# Interface chemistry of an antibody Fv against a helix-turn-helix regulator

The target is a bacterial helix-turn-helix transcriptional regulator, or possibly one domain of it. The site addressed by the antibody Fv spans several helical segments and their adjoining loops.

Target sequence: MNRIRDLREDRDLRQIDVSKGTGIDQKTLSNYETGKTNPDSYSIIKLAEFFQVSTDYLLGYSTISIKNHQNVINRLERIEQELSEIKKAIQNS

Starting Fv: VH: QVQLVQSGAEVKKPGSSVKVSCKASGYTFTRYFISWVRQAPGQGLEYLGIIFPANGVANYNEKFKGRVTITADKSTSTAYMELSSLRSEDTAVYYCARSPFGGRGPNTGMDVWGQGTMVTVSS VL: DVVMTQSPLSLPVTLGQPASISCRSSQSLVDSDGDTWLYWFQQRPGQSPRRLIYKASNRASGVPDRFSGSGSGTDFTLKISRVEAEDVGVYYCMQDNQWPETFGQGTKLEIK

A model of the two together, with the target as the first chain:
């Protein structure tokens, strides 16, 4: 899901303020926020420029994909290994 | 300090165009909206439109649709308002004003105004 | 467009006496979060407008406390508790709840 509502609310902005900064009419913006319609590429660019974020971030696209889930899993495994080593060190003292 | 300094008075003939400049200083130009408002002699205030200088997106009062163009130049911190197909009823003082992003704090809405630019349209 | 109607349009007052200016909108200025998007501006003779009140009742920085705003929904009031000579000018209400922003006609405050 896109982050349009989250970005707007985090900045304490009204939909009309975003409308003024993007040229997207307020009803269309409301539909993007609820998911009734999807923003076209032009609207995505204007919103990303306005919020000063990447288009990927705006669209909720994560750098953690199914393939990237394995990277998170690998990091968790490294942390588990480190915790295990710390636990062993405490137990042997 | 925050300032908006506008270009000087202009005298124009009907059917021509005028472009008024508004130079901002003392703040980050790309973090505030710039609004344009006019006032005919002895009359009230009338809203023309608004621009977000960071992305150049402008919105216009439909009353002026097709005749007004608002732009911004980030490199010079200057906003412009151009009104085309001038009529005698376009004779007015034209103001720019800074508008904060919505929401927070005590300084919402057109908090700093330019000095105004008199535009006279006469044959 | 939202129509903003001020009364009176001309307001002669005696120095040191209170003044009251009314502004009515053709539709509510309260948004879904409960905020009221009504502003008051002062324009002294020969000067640019100056913001006095934002969000119906909040005084802008540097505005004397003799100025106060009140009201909600569609009916709003600007009060000056004791009029001073420098208060001469035209006062405008403005709404920013619906595009485009619209102004009242103005109220000219004069000293009798």
């Amino acid at each position: 899901m896109n982050r349009i509502r989250d970005l707007r609310e985090d900045r304490d902005l009204r939909q009309i303020d975003v409308s003024k900064g993007t040229g997207i009419d307020q009803k269309t913006l409301s539909n993007y926020e609820t998911g009734k319609t999807n923003p076209d590429s032009y609207s995505i660019i204007k919103l990303a420029e306005f919020f000063q974020v990447s288009t990927d971030y705006l669209l909720g696209y994560s750098t953690i994909s199914i393939k990237n889930h394995q990277n998170v899993i690998n990091r968790l495994e490294r942390i588990e290994q480190e915790l295990s080593e710390i636990k062993k060190a405490i137990q042997n003292s | 300090q925050v300032q908006l300094v506008q270009s000087g008075a202009e005298v124009k003939k009907p059917g021509s165009s005028v472009k008024v400049s508004c130079k901002a200083s003392g703040y980050t130009f790309t973090r505030y909206f710039i609004s344009w408002v006019r006032q005919a002699p002895g009359q009230g205030l009338e809203y023309l439109g608004i621009i977000f200088p960071a992305n150049g997106v402008a919105n216009y009062n439909e009353k002026f649709k097709g005749r007004v163009t608002i732009t911004a130049d980030k490199s010079t911190s200057t906003a412009y308002m151009e009104l085309s197909s001038l009529r005698s009823e376009d004779t007015a003082v034209y103001y720019c004003a800074r508008s904060p992003f919505g929401g927070r704090g005590p300084n919402t809405g057109m908090d700093v105004w330019g000095q105004g630019t008199m535009v006279t349209v006469s044959s | 467009d939202v129509v903003m109607t001020q009364s009176p349009l001309s307001l002669p007052v005696t120095l040191g006496q209170p003044a009251s200016i009314s502004c009515r909108s053709s539709q509510s200025l309260v948004d879904s979060d409960g905020d009221t998007w009504l502003y008051w501006f002062q324009q002294r003779p020969g000067q640019s407008p100056r913001r006095l009140i934002y969000k119906a009742s909040n005084r802008a920085s540097g505005v004397p406390d003799r100025f106060s705003g009140s009201g909600s929904g569609t009916d709003f009031t600007l009060k000056i508790s004791r009029v001073e000579a420098e208060d001469v000018g035209v006062y405008y209400c403005m709404q920013d709840n619906q595009w485009p922003e619209t102004f009242g006609q103005g109220t000219k405050l004069e000293i009798k």

Structures and outcomes alike are computed rather than measured, each effect coming from a comparison of predicted interfaces. Numbering is sequential along each chain. Every variant is built on and compared with the reference, the best design up to that point.

## The charged patch and the CDR-H2 rim

With heavy-chain R104->S / light-chain D96->I, predicted affinity falls. The CDR-H3 arginine gives up its salt bridge to target D12, and the CDR-L3 aspartate its bridges to target R14 and K20, although a backbone hydrogen bond to R14 survives. The pose also shifts. Lost charge pairing is a likely cause, and the starting design remains the reference.

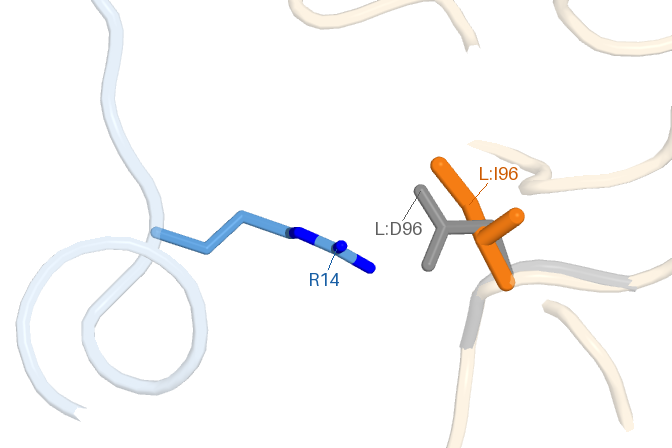
Light-chain D96->I beside target R14, with the old binder laid onto the new pose, the old side chain gray, the new one orange and the target residue blue. In every panel, a dashed line is a polar contact in that particular model; the text goes by what most predictions agree on, which may be fewer bonds.

Heavy-chain I50->W / G103->Y makes predicted affinity fall sharply. In the reference, the CDR-H2 isoleucine only grazes target K20, while the CDR-H3 glycine bonds backbone to backbone with target D12. The variant cannot be placed reliably on the target, so crowding by the new rings is only a conjecture.

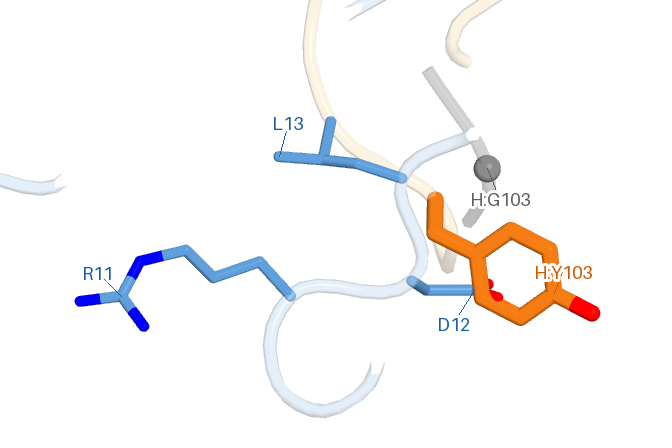
Heavy-chain G103->Y, laid onto the earlier pose, with target R11, D12 and L13.

Heavy-chain N59->Q / R104->S leaves predicted affinity essentially unchanged. Glutamine in CDR-H2 rests against target K20 instead of bonding to its backbone, and serine replaces the salt bridge to target D12 with a backbone hydrogen bond. That bridge thus seems dispensable, pointing to light-chain D96->I as the costlier mutation in the first variant. The reference stands.

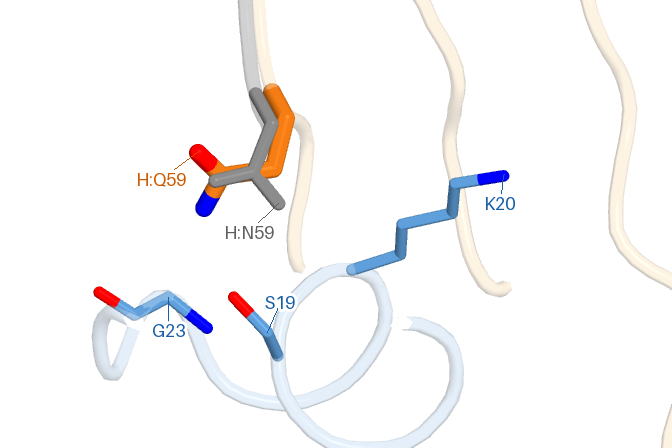
Heavy-chain N59->Q with target S19, K20 and G23.

For heavy-chain N55->R / V57->K, both in CDR-H2, predicted affinity falls. Arginine lies against target Q52, abandoning the asparagine's hydrogen bond to the backbone of target G21. Lysine preserves the valine's contacts with target G21 and T22 but brings a positive charge near target K46. The pose moves, and either repulsion or the missing bond could be responsible.

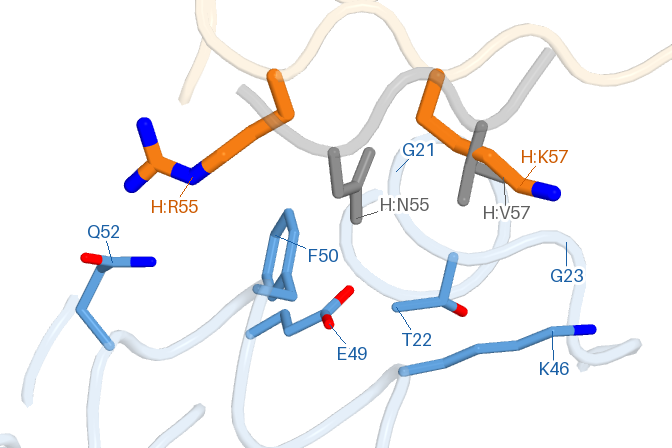
Heavy-chain N55->R / V57->K among target residues including G21, T22, K46 and Q52.

## Aromatic positions in CDR-H3 and CDR-L1

With heavy-chain F101->Y, predicted affinity rises. The CDR-H3 ring still lies against target L13 and F50 and now reaches target R11, while heavy-chain N55 gains a backbone hydrogen bond to target K46. Tyrosine plausibly suits a hydrophobic patch with a polar border, since it adds a hydroxyl without sacrificing the ring. This variant becomes the reference.

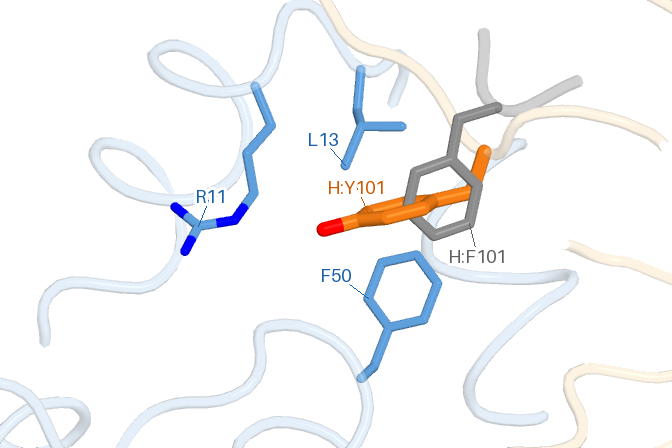
Heavy-chain F101->Y with target R11, L13 and F50.

Heavy-chain S99->V / light-chain W37->Y brings a rise in predicted affinity. Neither serine nor valine in CDR-H3 touches the target consistently, and both CDR-L1 rings lie against target R14. Elsewhere, heavy-chain G103 gains backbone hydrogen bonds to target D12 and D17, heavy-chain R104 approaches the like-charged target R8, and heavy-chain N55 releases target K46 and E49. A better-seated CDR-H3 may explain the gain, though neither mutation can be credited alone. Both are carried forward.

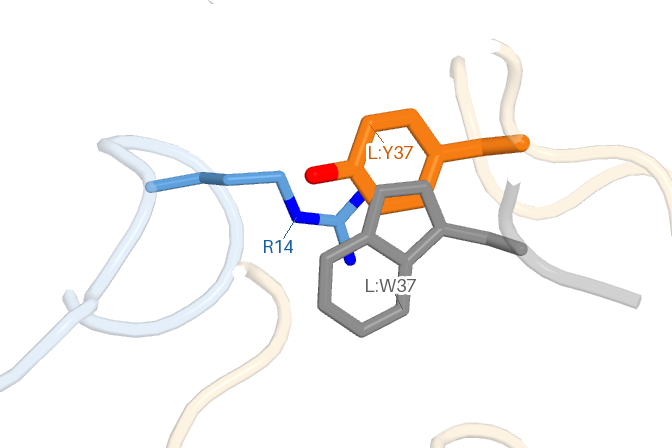
Light-chain W37->Y with target R14.

## Loops facing target D12 to G21

On introducing heavy-chain G103->A / light-chain E101->P, predicted affinity falls steeply. Alanine lacks the glycine's bonds to target D12 and D17, and proline removes a CDR-L3 salt bridge to target K20. The Fv shifts, and heavy-chain R104 loses its backbone bond to target D12. The interface may need glycine's flexibility, glutamate's charge or both.

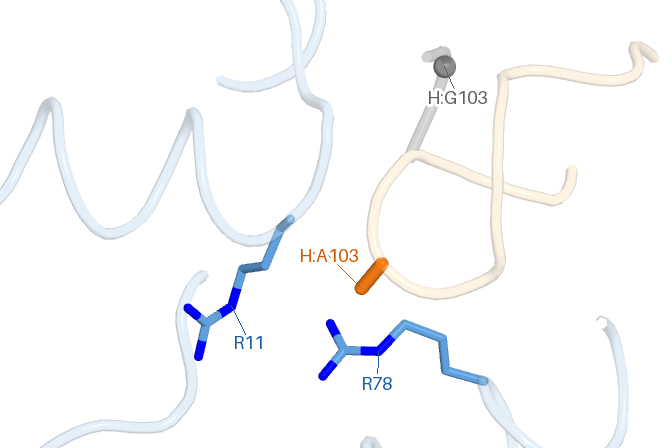
Heavy-chain G103->A with target R11 and R78, the old binder laid onto the new pose.

Heavy-chain N55->W causes predicted affinity to fall. The indole settles against target E49 and F50, but the hydrogen bond to the backbone of target G21 disappears. A small, well-placed polar group appears to be worth more here than added surface.

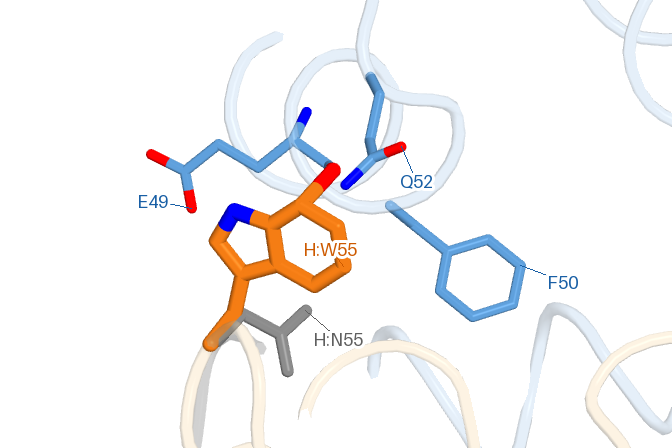
Heavy-chain N55->W with target E49, F50 and Q52, the old binder laid onto the new pose.

Light-chain D96->W / N97->W produces a large fall in predicted affinity. Both tryptophans make backbone hydrogen bonds to target R14, which the asparagine only brushes, but the aspartate's salt bridges to target R14 and K20 are gone. The pose changes, and heavy-chain G103 loses its bonds to target D12 and D17. Aromatic bulk seems a poor substitute for complementary charge.

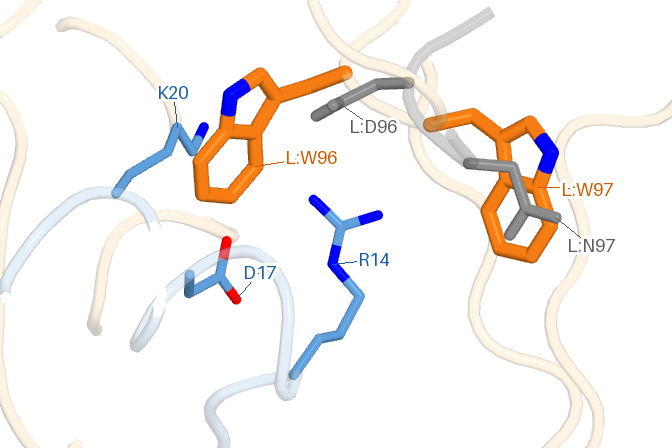
Light-chain D96->W / N97->W with target R14, D17 and K20.

With heavy-chain N55->S / light-chain Y37->L, predicted affinity falls far below the reference. Serine preserves the bond to target G21 and adds a backbone bond to target K46. Leucine still touches target R14, although heavy-chain R104 loses contact with target L13 and R14. These contacts hardly explain so large a loss; perhaps a flat ring supports the target's arginine better than leucine does.

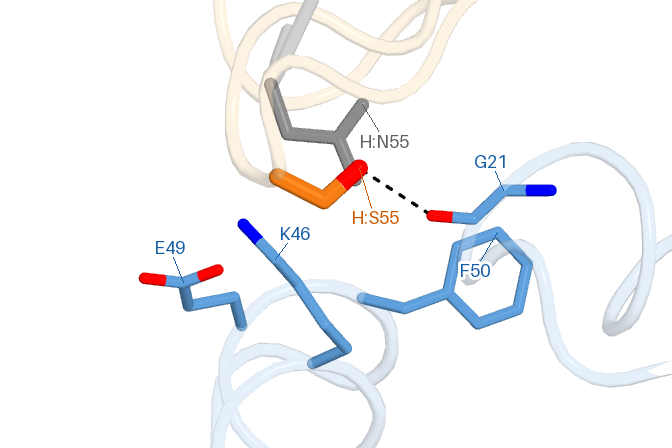
Heavy-chain N55->S with target G21, K46, E49 and F50.

After heavy-chain G102->P, predicted affinity falls. Proline presses against target D17, which the glycine only skims, yet neighbouring heavy-chain G103 loses its hydrogen bonds to target D12 and D17. Proline's restricted backbone probably disfavors the CDR-H3 shape that presents these bonds.

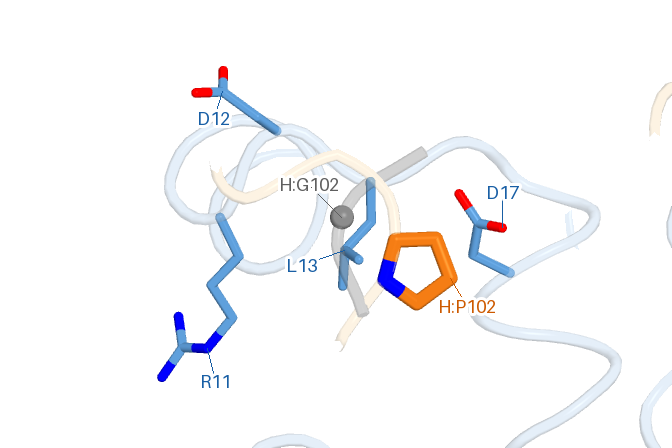
Heavy-chain G102->P with target R11, D12, L13 and D17.

Combining heavy-chain G105->R / light-chain D96->W makes predicted affinity fall markedly. The CDR-H3 glycine lies at the fringe of target D12, but arginine finds no lasting partner. Tryptophan again removes the salt bridges to target R14 and K20, and the heavy-chain G103 bonds again vanish. This recurrence implicates the light-chain mutation without isolating it.

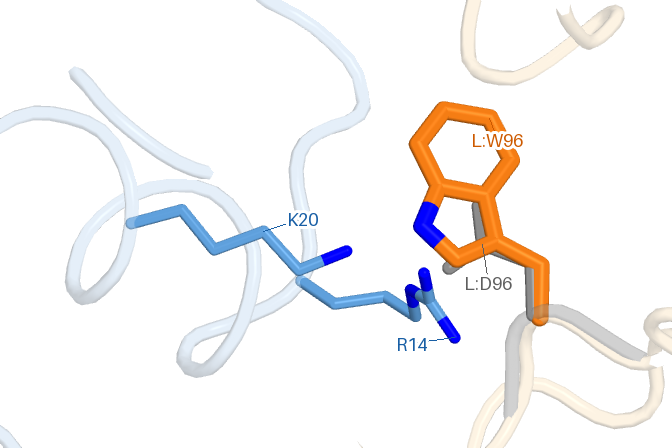
Light-chain D96->W with target R14 and K20, the old binder laid onto the new pose.

## CDR-H2 and the surroundings of target K20

For heavy-chain V57->Y / light-chain D96->P, predicted affinity falls sharply. Tyrosine extends the valine's contact with target G21 and T22 to K20 and G23, while heavy-chain N59 loses its bond to the target K20 backbone. Proline forfeits the aspartate's salt bridges and its backbone bond to target R14, a loss that probably outweighs any added packing.

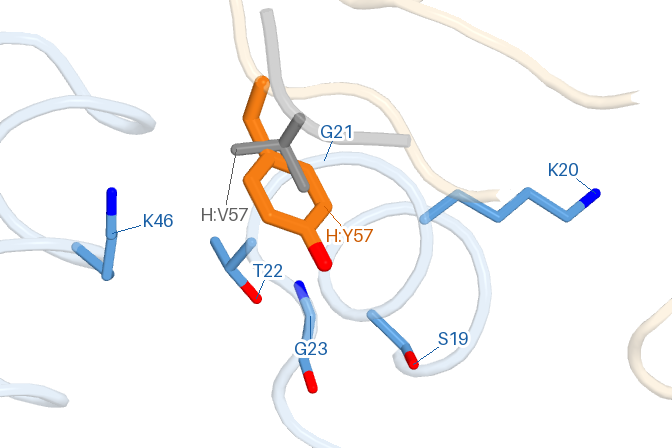
Heavy-chain V57->Y with target S19 to G23 and K46.

Under heavy-chain N59->L / light-chain Q98->V, predicted affinity holds about level. Leucine trades the hydrogen bond to target K20 for packing against it, and valine in CDR-L3 drops a marginal contact with target I16. Neither original contact appears essential, and the reference is retained.

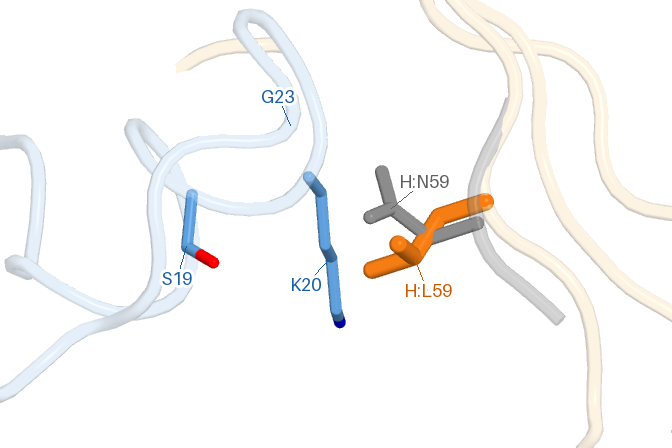
Heavy-chain N59->L with target S19, K20 and G23.

With heavy-chain A54->G / V57->Y, predicted affinity rises. Tyrosine again covers target K20 through G23, where the glycines plausibly leave room for a ring against the backbone. Heavy-chain position 54 has no stable target contact before or after. Heavy-chain T30 gains a backbone hydrogen bond to target Q52 as heavy-chain N59 loses its bond to target K20. Broader packing is a likely benefit, though the new glycine may also help the loop adjust. Both mutations enter the reference.

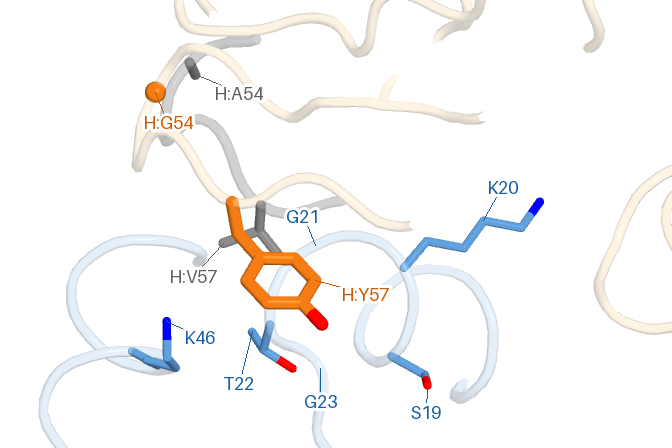
Heavy-chain A54->G / V57->Y with target S19 to G23 and K46.

Heavy-chain I50->Y / R104->Y leads to a steep fall in predicted affinity. The CDR-H2 tyrosine keeps the contact with target K20 and adds a hydrogen bond to its backbone. The CDR-H3 tyrosine disengages, losing the arginine's backbone bond to target D12 and its packing against target D12 and R14. Heavy-chain T30, Y57 and G103 also lose contacts, suggesting a disruption that outweighs any relief of repulsion from target R8.

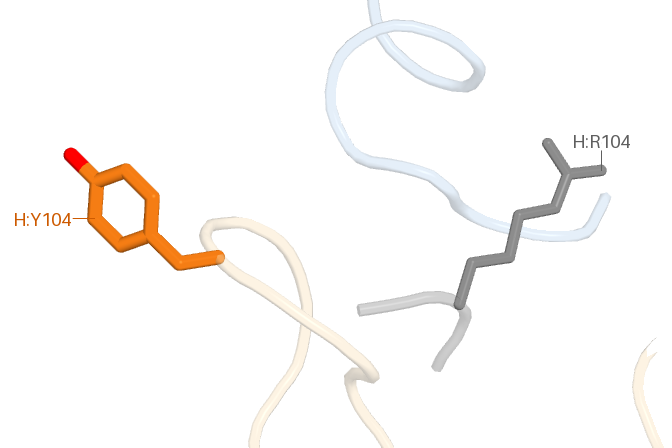
Heavy-chain R104->Y, the old binder laid onto the new pose, with no target residue near enough to draw.

## The interface as a whole

The best design carries heavy-chain A54->G / V57->Y / S99->V / F101->Y and light-chain W37->Y. Its predicted affinity is far above that of the start, and its interface is modelled with confidence.

Final Fv: VH: QVQLVQSGAEVKKPGSSVKVSCKASGYTFTRYFISWVRQAPGQGLEYLGIIFPGNGYANYNEKFKGRVTITADKSTSTAYMELSSLRSEDTAVYYCARVPYGGRGPNTGMDVWGQGTMVTVSS VL: DVVMTQSPLSLPVTLGQPASISCRSSQSLVDSDGDTYLYWFQQRPGQSPRRLIYKASNRASGVPDRFSGSGSGTDFTLKISRVEAEDVGVYYCMQDNQWPETFGQGTKLEIK

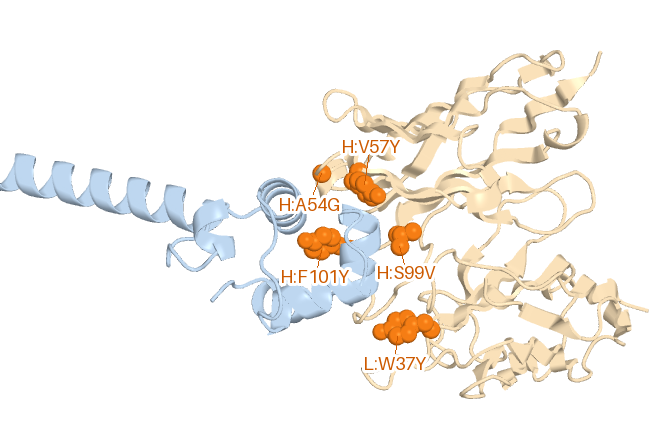
The final complex, with the target pale blue, the binder pale orange and side chains that differ from the start as orange spheres.

The predictions favor acidic side chains at light-chain 96 and 101, opposite the basic patch of target R14 and K20. Every variant lacking either acid fares worse, although each also carries a second mutation. They also favor aromatic packing: light-chain Y37 on target R14, heavy-chain Y57 across target K20 to G23, and heavy-chain Y101 on target R11, L13 and F50, with a hydrogen bond to the F50 backbone. Heavy-chain F33 and F52 and light-chain W99 add further rings, whose importance is untested.

Backbone recognition appears best served by a small polar residue at heavy-chain 55, facing target G21, and glycines at heavy-chain 102 and 103, facing target D12 and D17. Heavy-chain 59 seems tolerant. The predictions argue against stiffening the CDR-H3 glycines, placing positive charge beside target K46 or enlarging heavy-chain 55, and, less certainly, against aromatic residues at heavy-chain 50 and 104.